# A minibinder against a Marsarchaeota PIN domain protein

The starting design was a 78-residue minibinder that sat against its target, a PIN domain-containing protein from Candidatus Marsarchaeota group 2, mainly through one strand and one helix. All structures and changes in binding described here were computed, not measured.

Target sequence: MPEAIIDTNCFIYYLVEDSDKHTEALSTLESLDAWLIPPIVVYELVWFFKALNADGGVVASLLDHAKANIVVEDGKASKNALSYILKQRLSLSYFNDMVIINTAKRFNKPLYTYDKKMRHRAERLGVTLIFE

Starting design: MPLIETITLTLPNGTQLVVEVAIDEDADDAVVEFVKAQFQNVFRLLFQVKGFSDEEYERFDREFSREFKALIKRVRRQ

Folding the sequences together gives this model.
């Protein structure tokens, strides 16, 4: 399996054993050669576990994983994400999603996400999706 | 088309950390500093959560800064 940009919700399902999609996320992530992790996904994971009053050690262990690659885009994906939101008159609440999509586009790598709206927008932007 | 470059770093516990950047060969210094800072934000958070010492972070950051500078030189020769 190739490398992919991984959306936050995939890691949440992977890390939360009693979540609805845990088994699927575990299987999918283990099948990939690398997990390409933008900083915005790291920040969302930290805030997610902070909101649960949970130890951030779970996120640190994820970043220690042999498949985990921290990937940084040069700001052009973020600029394109904002431009898309303004042109499409979307709520700014979609900014992080669009940054993740445009990061996948900038790296020319597929995107893994469970968010149906993200998947639809990624397809319109020519970003390949992995799994359903 | 951006260039995709990779650096492999070693954490204080011996674990290897792979990082990648997408950047254009003509990126100015402001873009280079932005990219470097994004990595450093993630690394600082990781070191905080792992409980590595400030001295261990400073050593890691010097190694990263050295490798990142070499990476930018490679990008600019493209």
């Amino acid at each position: 399996m190739p490398e992919a940009i991984i959306d936050t919700n995939c890691f949440i399902y992977y890390l939360v054993e009693d979540s609805d999609k845990h088994t699927e996320a575990l299987s999918t992530l283990e099948s990939l050669d690398a997990w390409l992790i933008p900083p915005i996904v790291v920040y969302e994971l930290v805030w997610f576990f902070k909101a649960l009053n949970a130890d951030g050690g779970v996120v640190a262990s994820l970043l220690d994983h042999a498949k985990a690659n921290i990937v940084v885009e040069d700001g052009k994906a973020s600029k394109n994400a904002l431009s898309y939101i303004l042109k499409q008159r979307l709520s700014l609440s979609y900014f992080n999603d669009m940054v993740i999509i445009n990061t996948a586009k900038r790296f020319n790598k597929p995107l893994y996400t469970y968010d149906k709206k993200m998947r639809h927008r990624a397809e319109r932007l020519g970003v390949t999706l992995i799994f359903e | 088309m951006p260039l995709i470059e990779t650096i492999t770093l070693t954490l204080p516990n011996g674990t290897q950390l792979v990082v990648e950047v997408a950047i254009d060969e003509d990126a100015d210094d402001a873009v280079v500093e932005f990219v470097k800072a994004q990595f450093q934000n993630v690394f600082r958070l990781l070191f905080q959560v792992k409980g590595f010492s400030d001295e261990e972070y400073e050593r890691f950051d010097r190694e990263f800064s050295r490798e990142f500078k070499a990476l930018i030189k490679r990008v600019r020769r493209q």

The binder's second strand paired with a target strand: binder Val18, Glu20 and Ala22 made backbone hydrogen bonds to target Ile70, Val72 and, in the following loop, Asp74. The binder's first helix lay alongside and reached the target helices carrying Tyr43, Val46, Ala60 and Leu63. Salt bridges joined binder Asp24 to target Lys76 and Arg106, and binder Lys50 to target Asp64.

Each trial made substitutions in the baseline, the best binder up to that point.

## Trial 1: Val49→Leu

From what the model said, Val49→Leu likely enhanced binding greatly. In the first helix, valine had rested against target Gly56 and Ala60. Leucine kept both and added target Val59, while binder Leu45 gained target Tyr43. Glycine and alanine leave room on a helix surface, which the longer side chain probably filled better. The substitution was carried forward.

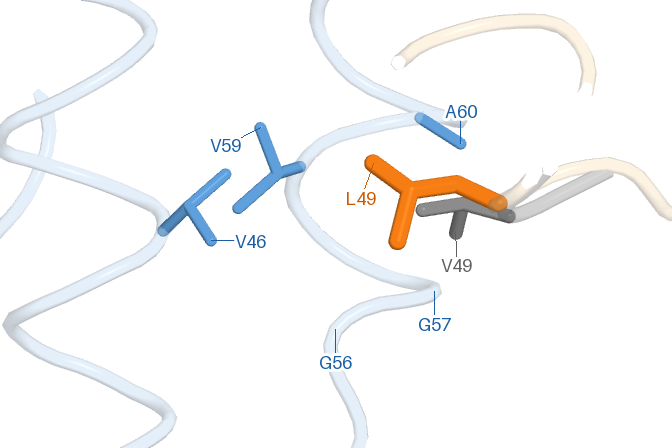
Val49→Leu, with the old side chain in gray, the new in orange, and target residues including Gly56, Val59 and Ala60 in blue. These views use one predicted model apiece and draw its polar contacts as dashes; the description keeps to bonds found in a majority of the models.

## Trial 2: Pro2→Gln/Val42→Leu/Lys50→Asn

The Pro2→Gln/Val42→Leu/Lys50→Asn variant was expected to bind far more weakly than the baseline. In the first strand, Gln2 added hydrogen bonds to target Arg106. In the first helix, Leu42 traded target Ile70 for target Val42, and Asn50 lost the salt bridge to target Asp64. Binder Leu45 also left target Val46. The lost charge pair or the shifted packing could have been responsible.

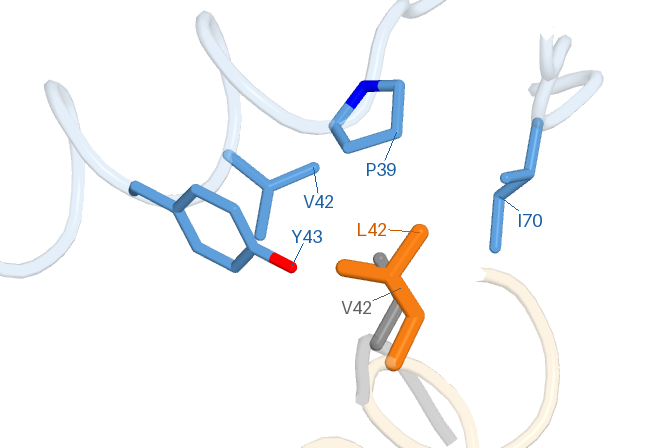
Binder Val42→Leu beside target Pro39, Val42, Tyr43 and Ile70.

## Trial 3: Phe39→Leu

For binding to the target, Phe39→Leu was predicted to be about neutral. The smaller helix residue kept target Val72 but lost Ile70, while binder Asp24 and Gln38 gained hydrogen bonds to target Asp74 and Glu73, respectively. The ring seemed dispensable, but the baseline stayed unchanged.

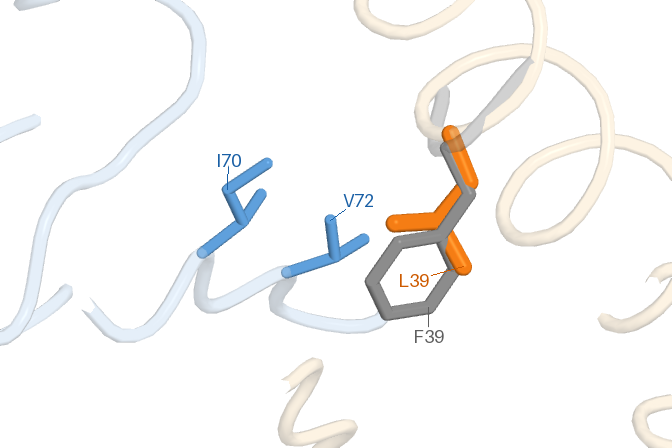
Phe39→Leu with target Ile70 and Val72.

## Trial 4: Glu20→Asp/Phe34→Leu/Val35→Ala

With Glu20→Asp/Phe34→Leu/Val35→Ala, the modelled binder bound much less readily. Asp20 preserved the strand pairing, and its charge no longer sat near target Glu3. In the helix, however, Leu34 lost target Asp74 and Gly75, and Ala35 only grazed target Val72. Binder Val31 gained target Asp74, but thinner packing over this loop was a plausible cause.

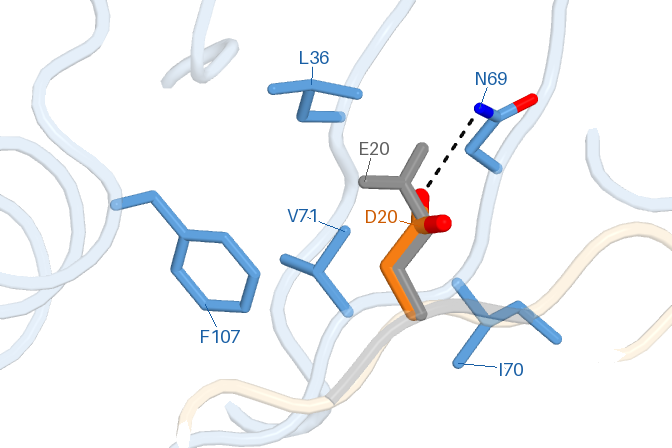
Glu20→Asp near target Asn69, Ile70 and Val71.

## Trial 5: Val31→Pro

The interface computed for Val31→Pro was far worse than the baseline's. Both residues only brushed target Asp74, so the contacts did not explain the drop. Proline lacks a backbone amide hydrogen and restricts the chain, and it may have disturbed the first helix.

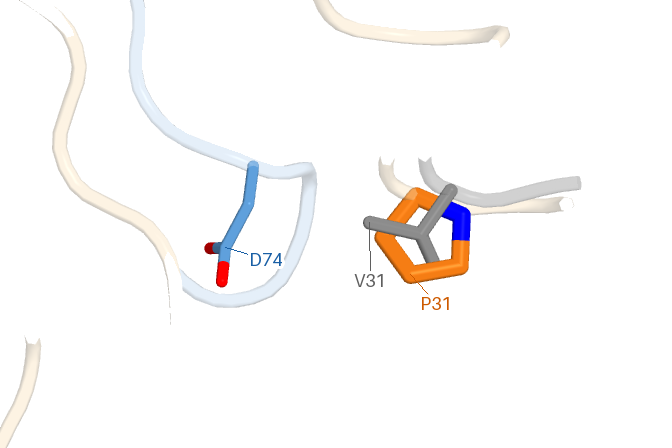
Val31→Pro beside target Asp74.

## Trial 6: Pro2→Thr/Phe39→Leu/Gln48→Glu

According to the prediction, Pro2→Thr/Phe39→Leu/Gln48→Glu made the binder better at holding the target. Thr2 added a hydrogen bond to target Arg106, which proline had merely leaned on. Leu39 again kept only target Val72, and helix position 48 had no lasting contact before or after. Since Phe39→Leu alone had been neutral, the gain probably involved one or both of the others. All three entered the baseline.

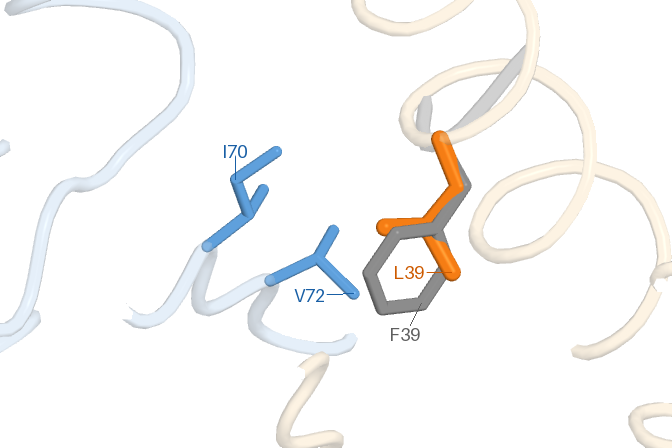
Phe39→Leu next to target Ile70 and Val72.

## Trial 7: Thr2→Asp/Val18→Ala/Leu45→Val

The model indicated that Thr2→Asp/Val18→Ala/Leu45→Val likely diminished binding. Asp2 formed a salt bridge with target Arg106, and Ala18 retained its strand contacts. Val45, though, scarcely reached target Tyr43 and Val46, which leucine had covered from the helix. That lost hydrophobic contact may have outweighed the new charge pair.

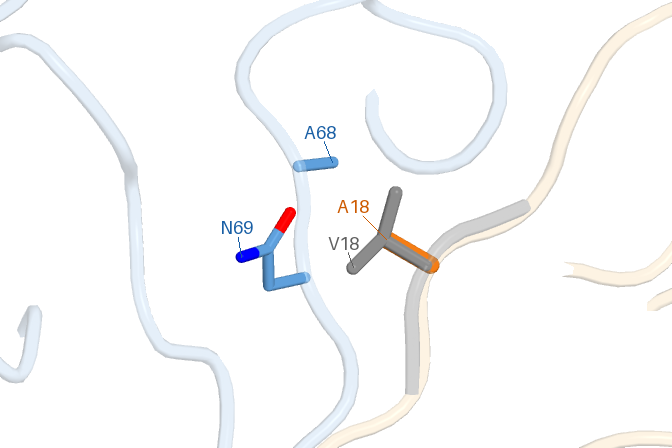
Val18→Ala with target Ala68 and Asn69.

## Trial 8: Ile4→Gln

The Ile4→Gln variant was predicted to bind more weakly than the baseline. In the first strand, isoleucine had lain against target Phe107. Glutamine stayed there and added a hydrogen bond to that residue's backbone, but was perhaps a poorer packing partner for the ring.

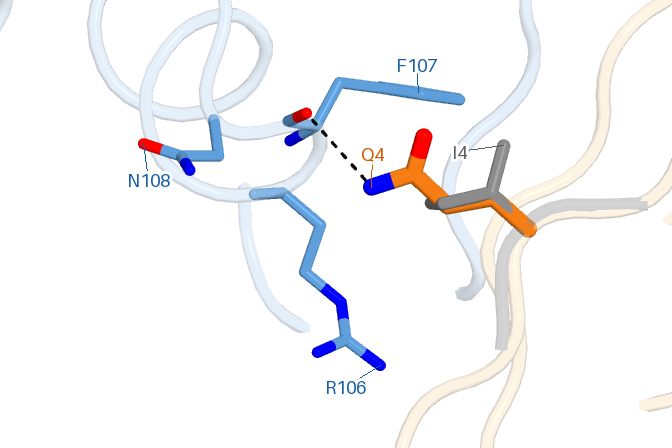
Ile4→Gln near target Arg106, Phe107 and Asn108.

## Trial 9: Glu20→Gln/Phe34→Tyr/Gln38→Glu

For predicted binding, Glu20→Gln/Phe34→Tyr/Gln38→Glu was beneficial. Gln20 kept the strand pairing and the hydrogen bond to target Asn69 while removing a negative charge near target Glu3. Tyr34 touched target Asp74 and Gly75, where the baseline's phenylalanine reached only Asp74. Binder position 38 stayed on target Val72, and binder Val31 gained target Asp74. Reduced repulsion and fuller loop coverage could both have helped. All three substitutions were carried forward.

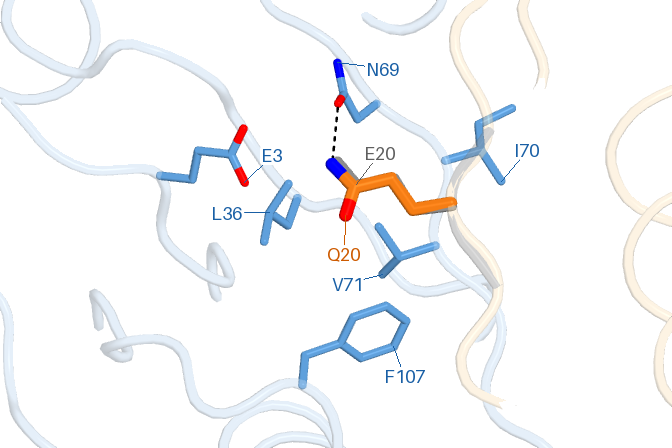
Glu20→Gln among target residues including Glu3, Asn69 and Val71.

## Trial 10: Asp24→Ser/Val35→Asn/Leu46→Ile

After Asp24→Ser/Val35→Asn/Leu46→Ile, the binder was expected to engage the target far less readily. Ser24 hydrogen-bonded to target Asp74, Lys76 and Arg106 but gave up both salt bridges. In the helix, polar Asn35 lost valine's close fit to target Val72 and Asp74, and Ile46 kept target Leu63 but lost Ala60. Any of these losses could have contributed.

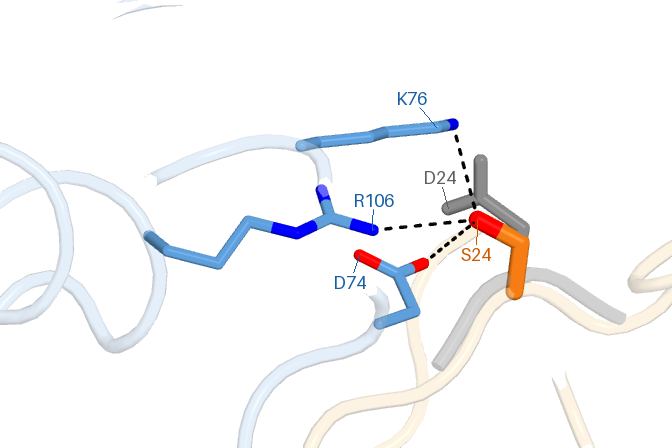
Asp24→Ser with target Asp74, Lys76 and Arg106.

## Trial 11: Gln20→Tyr

The modelled interface for Gln20→Tyr was worse than the baseline's. Tyrosine maintained the backbone pairing but hydrogen-bonded to target Glu3 in place of Asn69, and binder Val31 lost target Asp74. The bond to target Asn69 may have been the more useful one.

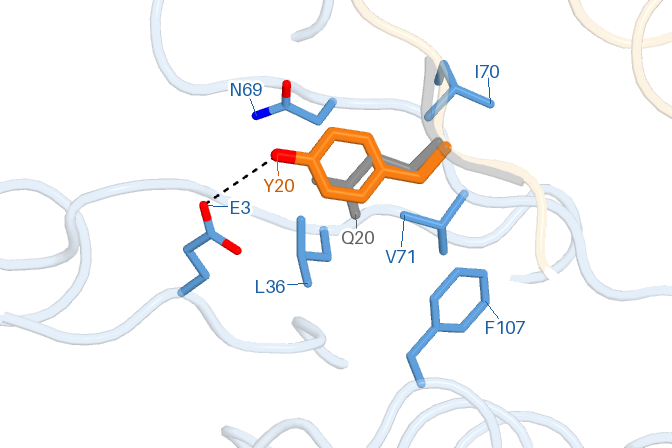
Gln20→Tyr near target Glu3, Asn69 and Val71.

## Trial 12: Val18→Thr

According to the prediction, Val18→Thr left the binder about as good at holding the target. Threonine, similar in shape to valine, kept the contact with target Asn69 and the backbone bond to target Ile70. Its hydroxyl found no new target partner, and the substitution was not kept.

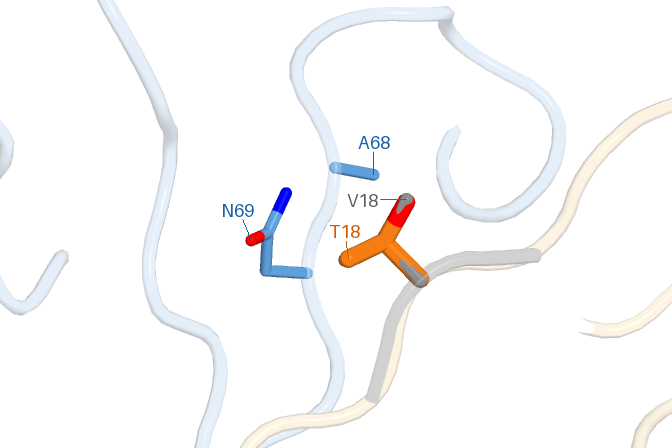
Val18→Thr beside target Ala68 and Asn69.

## Trial 13: Ile4→Arg/Thr15→Ile/Val18→Thr

By the model's account, Ile4→Arg/Thr15→Ile/Val18→Thr likely had little effect on binding. Arg4 stayed against target Phe107 and added hydrogen bonds to the backbone of target Arg106 and Phe107. In the second strand, Ile15 still touched target Asp64, and Thr18 kept valine's contacts. Arginine's longer hydrocarbon stem or extra bond may have compensated where glutamine had not. The baseline stood.

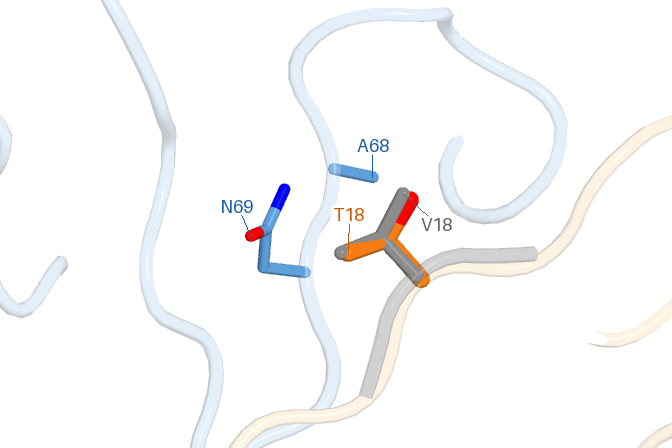
Val18→Thr with target Ala68 and Asn69.

## Trial 14: Thr15→Ile/Val18→Thr/Lys69→Glu

The Thr15→Ile/Val18→Thr/Lys69→Glu variant was expected to bind on par with the baseline. Both strand positions kept their partners. Binder position 69, in the second helix, made no lasting target contact with either charge. None of the three was retained.

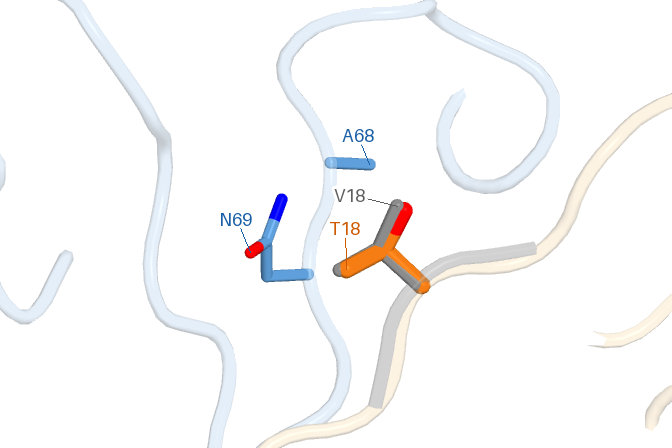
Val18→Thr next to target Ala68 and Asn69.

## Trial 15: Ile7→Leu

For computed binding, Ile7→Leu was roughly neutral. Neither side chain at this first-strand position steadily engaged the target, and isoleucine was kept.

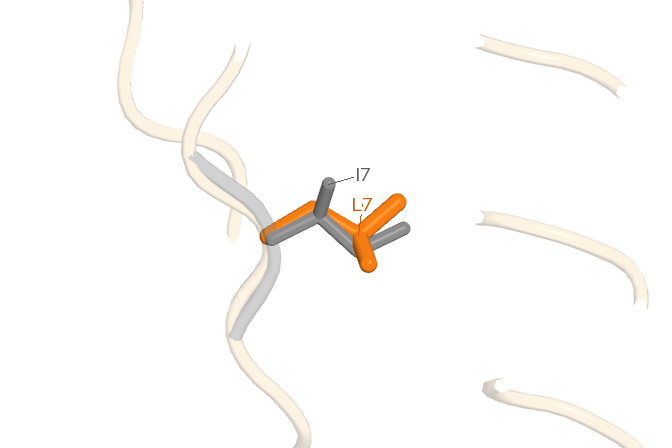
Ile7→Leu, with no target residue near enough to be drawn.

## Trial 16: Asp24→Trp

With Asp24→Trp, the binder was predicted to bind less readily. Tryptophan lay against target Lys76 and made a backbone hydrogen bond to target Asp74, while binder Phe43 gained target Ile70. The salt bridges to target Lys76 and Arg106 were gone, suggesting that they had been worth more than any repulsion from target Asp74 had cost.

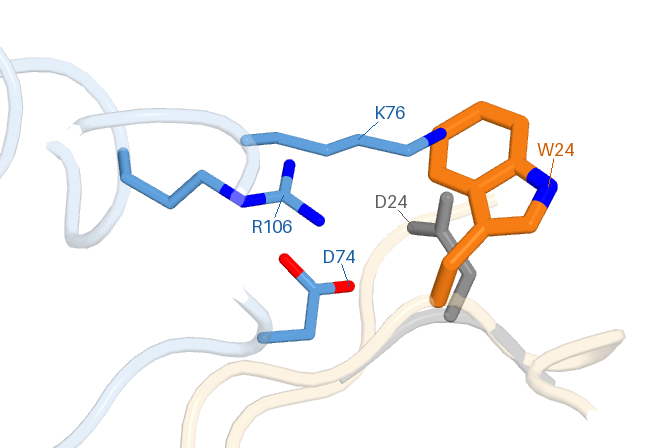
Asp24→Trp among target Asp74, Lys76 and Arg106.

## Trial 17: Thr15→Ile

The interface predicted for Thr15→Ile was about equal to the baseline's. Either residue rested on target Asp64 without a hydrogen bond to it, so the hydroxyl apparently mattered little. The substitution was not adopted.

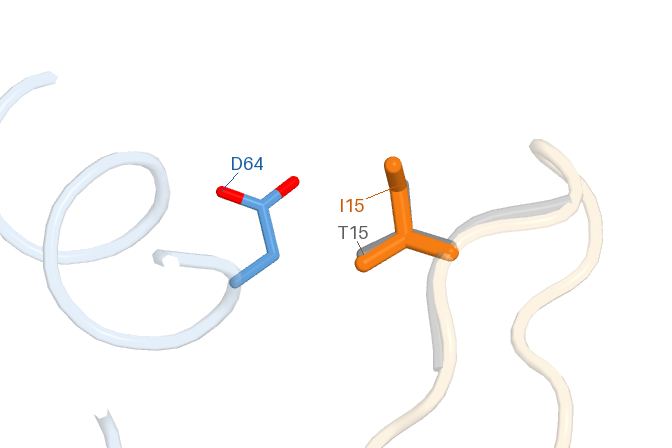
Thr15→Ile beside target Asp64.

## The final design

The best design came from trial 9 and carried Pro2→Thr/Glu20→Gln/Phe34→Tyr/Gln38→Glu/Phe39→Leu/Gln48→Glu/Val49→Leu. Its predicted binding was far better than the starting design's, and its interface was modelled with confidence.

Final sequence: MTLIETITLTLPNGTQLVVQVAIDEDADDAVVEYVKAELQNVFRLLFELKGFSDEEYERFDREFSREFKALIKRVRRQ

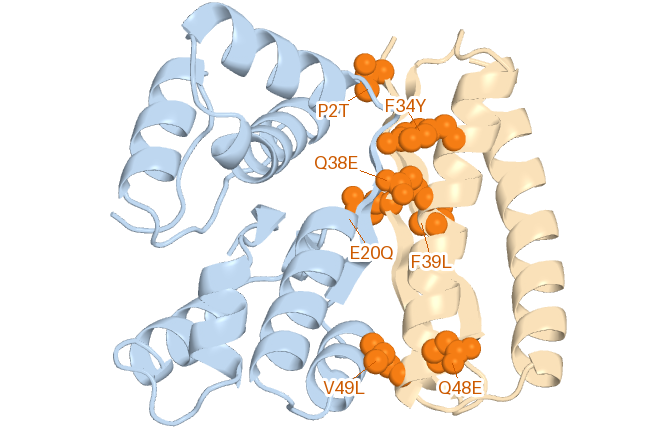
The final complex, with the target in pale blue, the binder in pale orange and side chains that differ from the start as orange spheres.

## What this target wants from a binder

The predictions favored a strand paired with target Ile70 to Asp74 through binder positions 18, 20 and 22, beside a helix presenting hydrophobic Val35, Leu39, Val42, Leu45, Leu46 and Leu49. The clearest single gain was leucine at 49, long enough to reach target Val59.

Around that core, they favored binder Asp24 facing target Lys76 and Arg106, an uncharged amide at 20 bonding to target Asn69, and isoleucine over glutamine at 4 against target Phe107. Support for binder Thr2, Tyr34 and Lys50 came only from combined substitutions. Binder positions 7, 15, 18 and 39 tolerated modest changes.

The predictions disfavored proline at binder position 31 and bulky aromatics at 20 or 24. Combinations that thinned the helix's packing or removed existing salt bridges also fared worse, even when they added polar contacts.